# Side-chain changes in a minibinder against a DNA-binding response regulator

The target is a DNA-binding response regulator from Acidobacteriota.

Target sequence: MTERAILAVALVEDDRRFRDVLQMLIEGTPGFSLAFAAGSVEEALQITPTISPRVILLDIHLPGLSGIEGVEPIRTRFPEAVILMLTALEDEDRIFEALCNGAGGYLLKKTPPTRLLEYVHEAVGGGAPMSPEIAAKVVRLFKQISRPVAIEGHLTAQETNFLKLLAEGHSYASSADDLGISVNTVRNYVRSIYDKLHVHSKSEAVSKAIRAGLI

Starting binder: SREELEEYEELYDELMDFYDDWRRAFESALAIYASGNESDALKDRIRYLATMLRVKEMTLSALESRIREAEAQ

Co-folded model of the target and the binder:
């Protein structure tokens, strides 16, 4: 039978009253301990705790570095910890930015205390804790983003560099000069690119390559 | 509630509907990279697609957890 270890939790929150409430919750709940509490990202990065945190609750609105800016350096400092955003901010851009920076989940400060600790367990268990409201906002953002274009051809680095020159307004001749190759070699690139991208014009090739993020 | 469960299932299905396009774009970019194209634009594209796929997978996982919780009520 595997016994559950005590979960060490750290806090990064500048609001003293909220920080004290979270500290009392963590220390007062069997199975949890406080690794440290800090009022800023900069303070957190300087702490050498006796017990390494498994979860770090990180607010966005902090003096100095914001919590979003803090995700990457805190991950580097405490690589075994899952960073959970715990904040009042609900807008889609903040949520996305935090998750893209490597946060393991995103929770709202209005989360009931017992629910918060359930989310902490979920994070340690490999889940991605998000309240239903946050998950809905992420889905809504993905619905607004243009679907990506997949290119099945294999463009070479030389072909890609040539397409960049075309997108910048170069002619075949000026592209050849810039690349240090013959115009005939450029024409061979054109044939190859058109075949690989399934296009029939310069404007189609450039447009498709831009939409696919090749150039 | 039943309404919450249906909402979460609908969100899950919506996110799954376009997940495949993102996966194919990522795999295509990786194949181009593996063929010897090491441009900065392609590397940035791969990083972007990988990040977006990871966030999608996290959101799907979160919705699955909420669905299981709602079913247990």
């Amino acid at each position: 039978m595997t016994e559950r270890a005590i979960l060490a939790v750290a806090l990064v929150e500048d609001d003293r009253r909220f920080r004290d409430v979270l500290q009392m919750l963590i220390e007062g709940t069997p199975g949890f301990s406080l690794a440290f509490a800090a009022g800023s990202v900069e303070e957190a990065l300087q702490i050498t705790p006796t017990i390494s945190p498994r979860v770090i609750l990180l607010d966005i609105h902090l003096p100095g570095l914001s919590g979003i800016e803090g995700v990457e350096p805190i991950r580097t400092r405490f690589p075994e910890a899952v960073i959970l955003m715990l904040t009042a901010l609900e807008d889609e851009d903040r949520i996305f930015e935090a998750l893209c920076n490597g946060a393991g989940g995103y929770l709202l400060k209005k989360t009931p205390p017992t629910r918060l600790l359930e989310y902490v367990h979920e994070a340690v268990g490999g889940g991605a804790p998000m309240s239903p409201e946050i998950a809905a906002k992420v889905v809504r953002l993905f619905k607004q983003i243009s679907r990506p274009v997949a290119i099945e051809g294999h463009l070479t680095a030389q072909e890609t560099n040539f397409l960049k020159l075309l997108a910048e307004g170069h002619s075949y001749a000026s592209s050849a000069d810039d690349l240090g190759i013959s115009v005939n070699t450029v024409r061979n690139y054109v044939r190859s690119i058109y075949d690989k991208l399934h296009v029939h014009s310069k404007s189609e090739a450039v447009s498709k390559a831009i939409r696919a993020g090749l150039i | 509630s039943r309404e919450e469960l249906e909402e979460y299932e609908e969100l899950y299905d919506e996110l799954m509907d376009f997940y495949d396009d993102w996966r194919r774009a990522f795999e295509s970019a990786l194949a181009i990279y593996a063929s010897g194209n090491e441009s900065d634009a392609l590397k940035d594209r791969i990083r972007y697609l990988a990040t977006m796929l990871r966030v999608k997978e996290m959101t799907l996982s979160a919705l699955e957890s909420r669905i299981r919780e709602a079913e247990a009520q």

All structures and binding changes described here are computed predictions, not measurements.

## Step 1

Phe18Tyr, in the binder's first helix, raises predicted affinity and becomes the baseline. Phenylalanine lies against the target's Phe142, Lys143 and Arg147. Tyrosine keeps only Arg147, while binder Trp22 picks up Phe142. The added hydroxyl may suit this charged edge of the site, but the contacts do not clearly explain the gain.

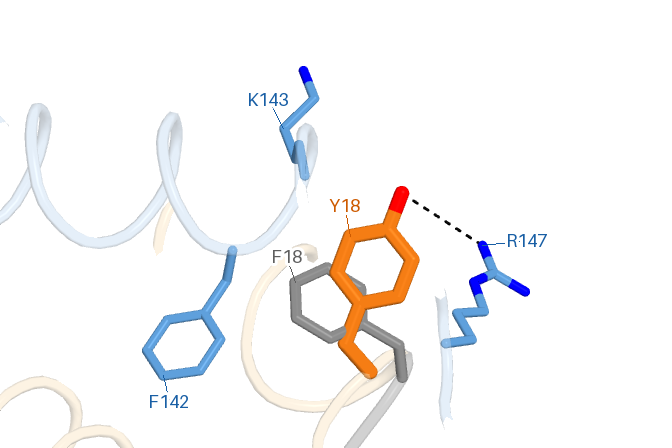
Phe18Tyr beside target Phe142, Lys143 and Arg147, with the old side chain gray, the new one orange and target residues blue. These views use one predicted model apiece and draw its polar contacts as dashes; the text follows the consensus of the predictions, so the two can differ.

## Step 2

Ile32Ala with Ala41Arg leaves predicted affinity essentially level, so the baseline stands. Shortening residue 32 nearly removes its contact with the target's His154, and binder Glu14 loses its salt bridge to target Lys143. In the second helix, Arg41 adds a hydrogen bond to the backbone of target Ile215. These gains and losses may cancel.

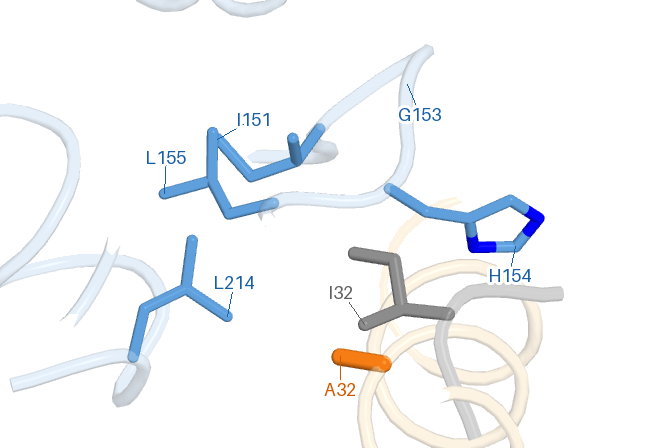
Ile32Ala near target Ile151, His154 and Leu214.

## Step 3

The calculation disfavors Tyr18Ala with Leu63Phe, and neither is kept. Alanine hardly reaches the target's Arg147, while Phe63 extends from target Ala135 to Val139. Lost packing at 18 or excess bulk at 63 could be responsible.

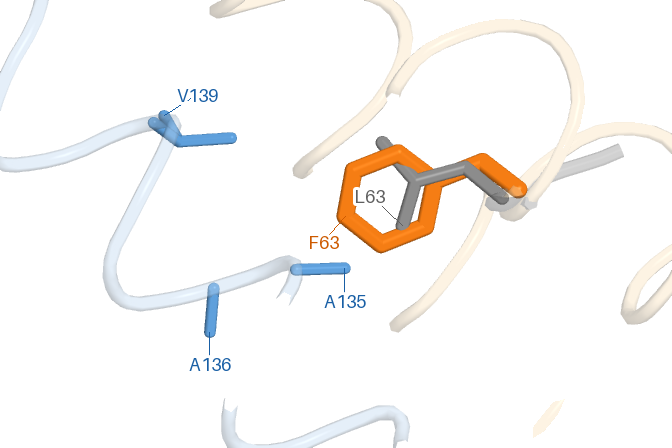
Leu63Phe with target Ala135, Ala136 and Val139.

## Step 4

With Leu11Arg and Leu63Gln, predicted affinity falls steeply, and both are dropped. The leucines cover a nonpolar stretch of target helix, Leu11 at Ala136 and Val139, and Leu63 at Ala135. The variant cannot be placed reliably, so its contacts are unknown, but charged and polar groups are plausibly a poor match there.

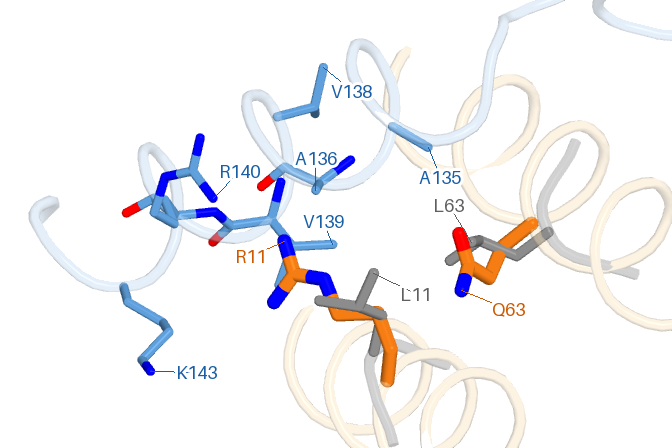
Leu11Arg and Leu63Gln, laid onto the baseline's pose, near target Ala135, Ala136 and Val139.

## Step 5

Glu9Gln with Trp22Tyr is strongly disfavored by the calculation and set aside. Residue 9 has no lasting contact in either form. Tryptophan spans the target's Phe142, Ile145 and Pro148, whereas the smaller tyrosine misses Ile145. That lost hydrophobic coverage is the likelier cause, though it is not tested alone.

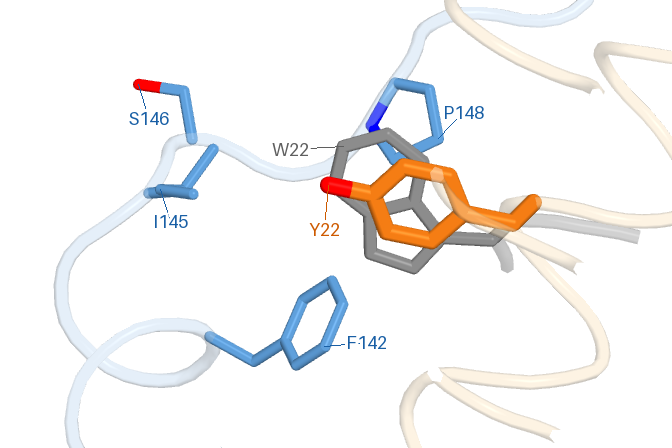
Trp22Tyr among target Phe142, Ile145 and Pro148.

## Step 6

Predicted affinity rises with Ala41Arg and Lys56Met, and the pair enters the baseline. Arg41 again hydrogen-bonds to the backbone of Ile215, the target's last residue. Met56 meets target Phe142 as lysine does, but brings no charge to the aromatic ring. Elsewhere, binder Tyr18 replaces Trp22 on Phe142, and binder Asp17 gains a salt bridge to target Arg147. Since Arg41 brings no net gain in step 2, methionine may matter more, but neither change is isolated.

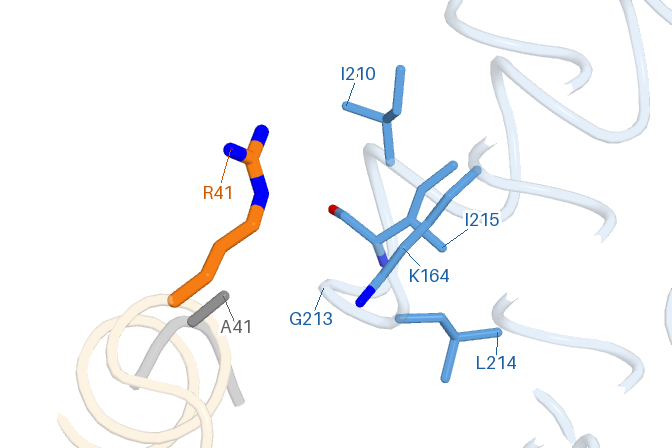
Ala41Arg near target Gly213, Leu214 and Ile215.

## Step 7

Ala25Val, Met52Trp and Arg54Thr together bring a large fall in predicted affinity, and the baseline holds. Val25 extends from the target's Pro148 to Val149 and Ala150, and Trp52 adds target Ile145 to Phe96 and Phe142. However, Thr54 loses arginine's hydrogen bonds to the backbone of target Leu99 and Cys100, and binder Val55 slips off Cys100 and Phe142. The added bulk apparently cannot compensate and may itself disturb the fit.

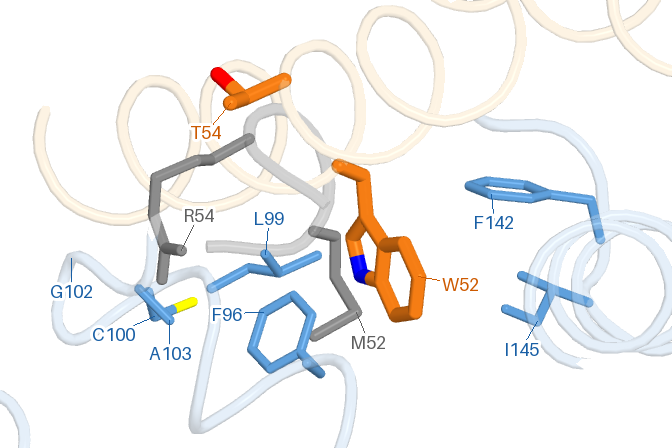
Met52Trp and Arg54Thr near target Phe96, Leu99, Cys100, Phe142 and Ile145.

## Step 8

The calculation heavily disfavors Asp17Gly, Ala25Gln and Arg54Tyr as a set, so none is retained. No dependable binding geometry emerges. Glycine cannot form the salt bridge to target Arg147 and tends to weaken helices, glutamine crowds a small site at target Pro148, and tyrosine lacks arginine's multiple hydrogen-bond donors. Any of these could contribute.

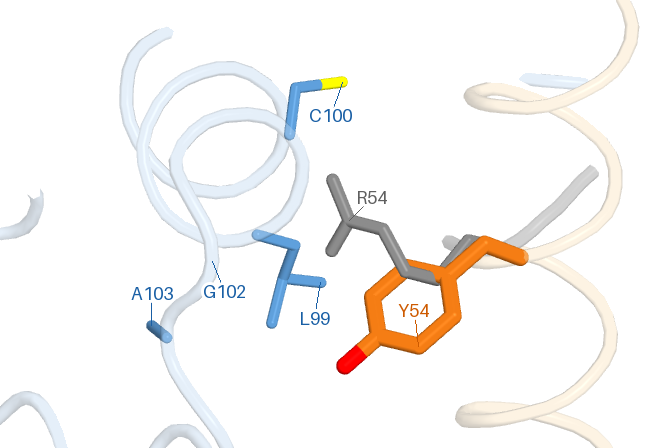
Arg54Tyr beside target Leu99, Cys100, Gly102 and Ala103.

## Step 9

Arg66Lys lowers predicted affinity and is discarded. Arginine forms a salt bridge with the target's Glu122 and a hydrogen bond to its Met130 backbone. Lysine trades both for a hydrogen bond to target Tyr119, while staying against Pro132 and near the like-charged Arg115. Positive charge alone seems insufficient: the branched guanidinium probably matters because it can engage both partners at once.

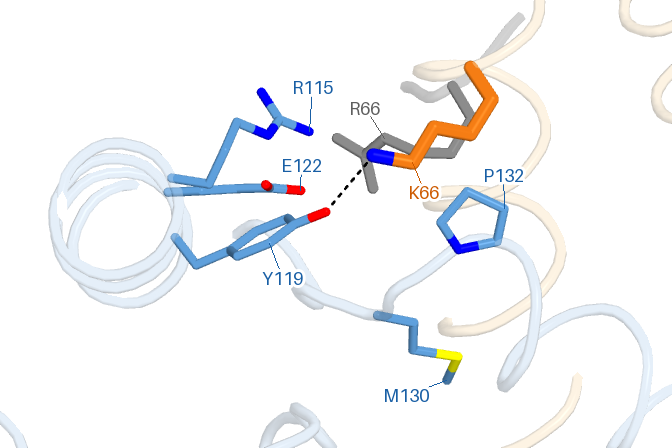
Arg66Lys among target Arg115, Tyr119, Glu122, Met130 and Pro132.

## Step 10

Predicted affinity falls sharply for Leu11Pro, Arg41Phe and Ala62Gln, leaving the baseline in place. Proline, a helix breaker, only grazes the target's Val139 and leaves Ala136. Phe41 still touches target Ile215 but cannot hydrogen-bond to it. Gln62 reaches target Pro129 as well as Met130, while binder Arg66 loses Met130 and Pro132. The cost cannot be assigned to one change.

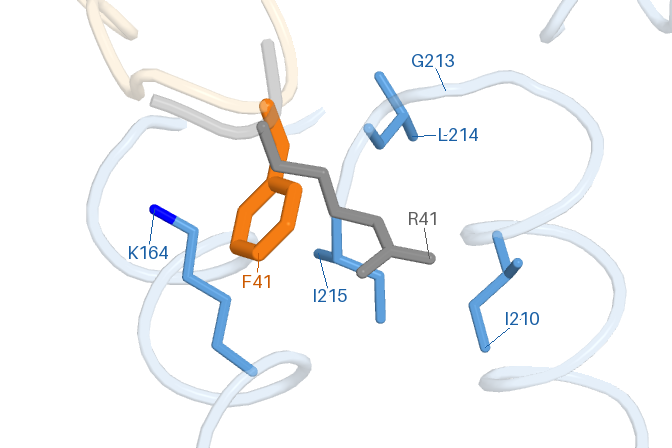
Arg41Phe beside target Gly213, Leu214 and Ile215.

## Step 11

Leu42Thr is disfavored by the calculation and is not carried forward. Both side chains merely brush the target's Gly213, so contacts do not explain the result. Threonine's weaker preference for helices might unsettle the start of the binder's second helix.

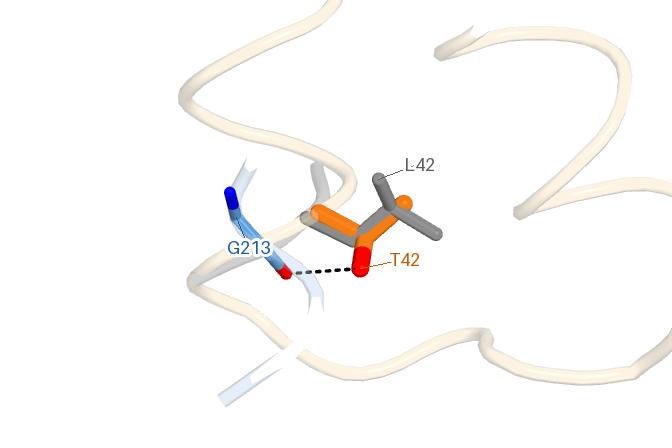
Leu42Thr near target Gly213.

## Step 12

Combining Leu49Arg, Val55Asn and Glu69Asn causes a large fall in predicted affinity, and all are dropped. The variant's placement is too uncertain to read contacts. In the baseline, Val55 sits among the target's Phe96, Leu99, Cys100 and Phe142, where a polar amide would probably be costly to bury. Asn69 cannot keep the salt bridge to target Arg115, and Arg49 brings charge near target Pro148.

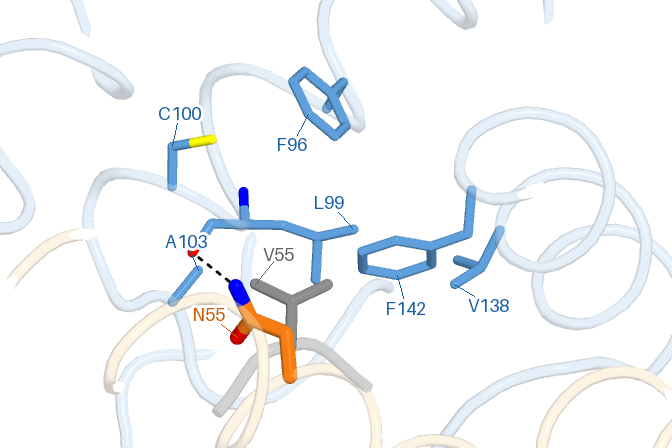
Val55Asn amid target Phe96, Leu99, Cys100 and Phe142.

## Step 13

Arg54Gly, Val55Asp and Ala62Leu are strongly disfavored together, and the baseline stays. Again the prediction settles on no trustworthy arrangement. Glycine removes the side chain that bonds to the target's Leu99 and Cys100 backbone, aspartate puts charge into the hydrophobic site of Val55, and leucine adds bulk against target Met130. Each is a plausible liability.

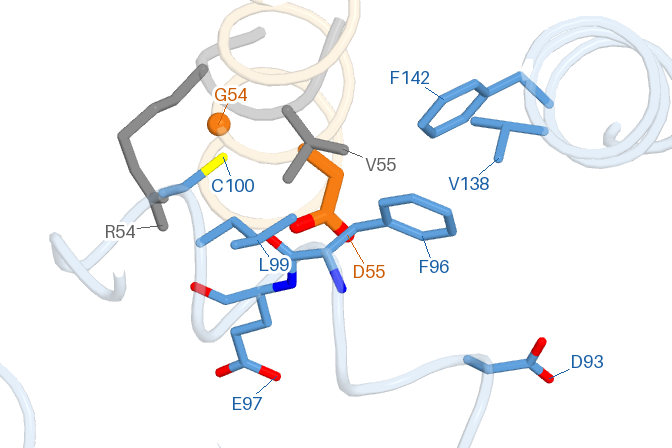
Val55Asp and Arg54Gly near target Phe96, Leu99, Cys100 and Phe142.

## Step 14

Ala62Tyr alone makes predicted affinity fall steeply and is not adopted. Alanine touches the target's Met130, and tyrosine also reaches Ser131 and Ala135. Yet binder Arg66 and Arg54 lose their hydrogen bonds to the target's Met130 and Cys100 backbones, respectively, and binder Val55 leaves target Phe142. The ring probably wedges the second helix out of position. A need for a small residue here also fits steps 10 and 13.

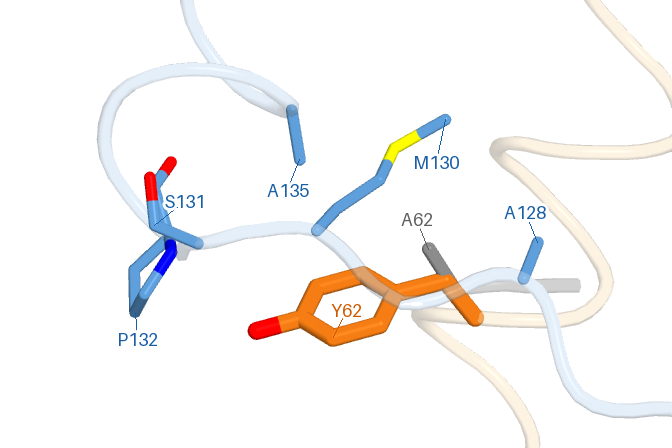
Ala62Tyr beside target Met130, Ser131 and Ala135.

## Step 15

The calculation favors Leu5Ile, Asp17Glu and Tyr18Ile, which form the new baseline. Residue 5 makes no persistent target contact before or after. Glu17 gives up the salt bridge to the target's Arg147, while binder Asp21 gains packing against that arginine. Ile18 touches target Phe142, Lys143 and Arg147, just as tyrosine does in the previous baseline, so an aromatic ring seems unnecessary. The contacts do not reveal which change helps.

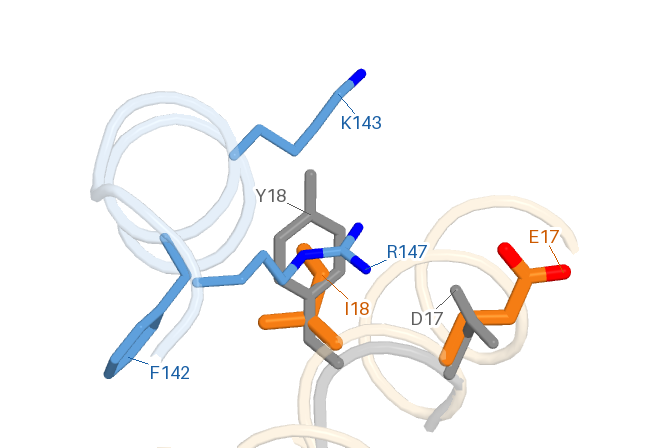
Tyr18Ile and Asp17Glu beside target Phe142, Lys143 and Arg147.

## Step 16

Glu14Gln makes no appreciable difference to predicted affinity, so Glu14 stays. The salt bridge to the target's Lys143 becomes a hydrogen bond, suggesting that a neutral polar partner serves about as well.

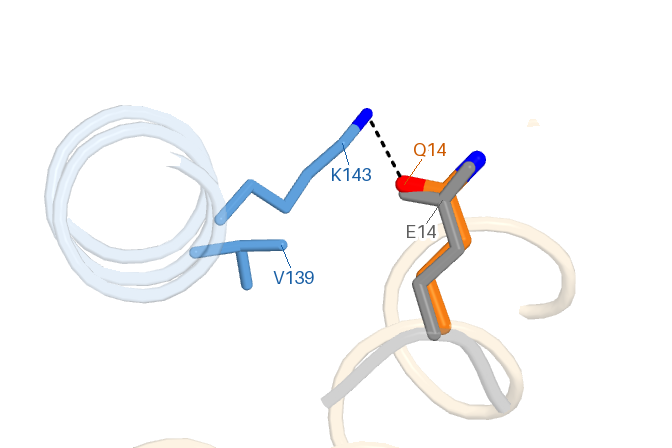
Glu14Gln near target Val139 and Lys143.

## Final design

The best design is the step 15 baseline. It differs from the start by Leu5Ile, Asp17Glu, Phe18Ile, Ala41Arg and Lys56Met, with much higher predicted affinity and a confidently modelled interface.

Final binder: SREEIEEYEELYDELMEIYDDWRRAFESALAIYASGNESDRLKDRIRYLATMLRVMEMTLSALESRIREAEAQ

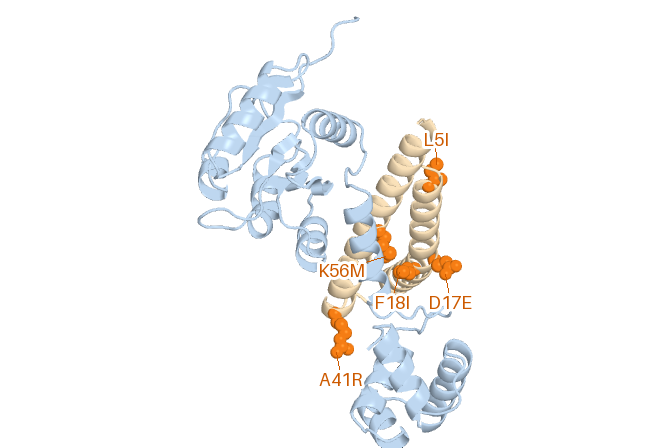
The final complex, with the target pale blue, the binder pale orange and side chains that differ from the start as orange spheres.

## What the predictions favor

The predictions favor a hydrophobic core. Binder Met52, Val55 and Met56 cover the target's patch around Phe96 and Phe142, while binder Leu11, Leu15 and Leu63 cover its helix from Ala135 to Phe142. Binder position 18 accommodates tyrosine or isoleucine, and position 22 appears to need tryptophan's reach to target Ile145. Binder position 62 is best kept small.

Around this core, the favored design uses arginines to bond to the target's backbone: binder Arg41 to Ile215, Arg45 to Ala212, Arg54 to Leu99 and Cys100, and Arg66 to Met130, with a further salt bridge to Glu122. Binder Asp21 and Glu69 pair with target Arg147 and Arg115, while binder position 14 accepts glutamate or glutamine.

Single changes argue against lysine at binder position 66, tyrosine at 62 and threonine at 42. Combined changes suggest, less certainly, avoiding polar residues at 11, 55 and 63, glycine or proline within the helices, and the loss of Arg54.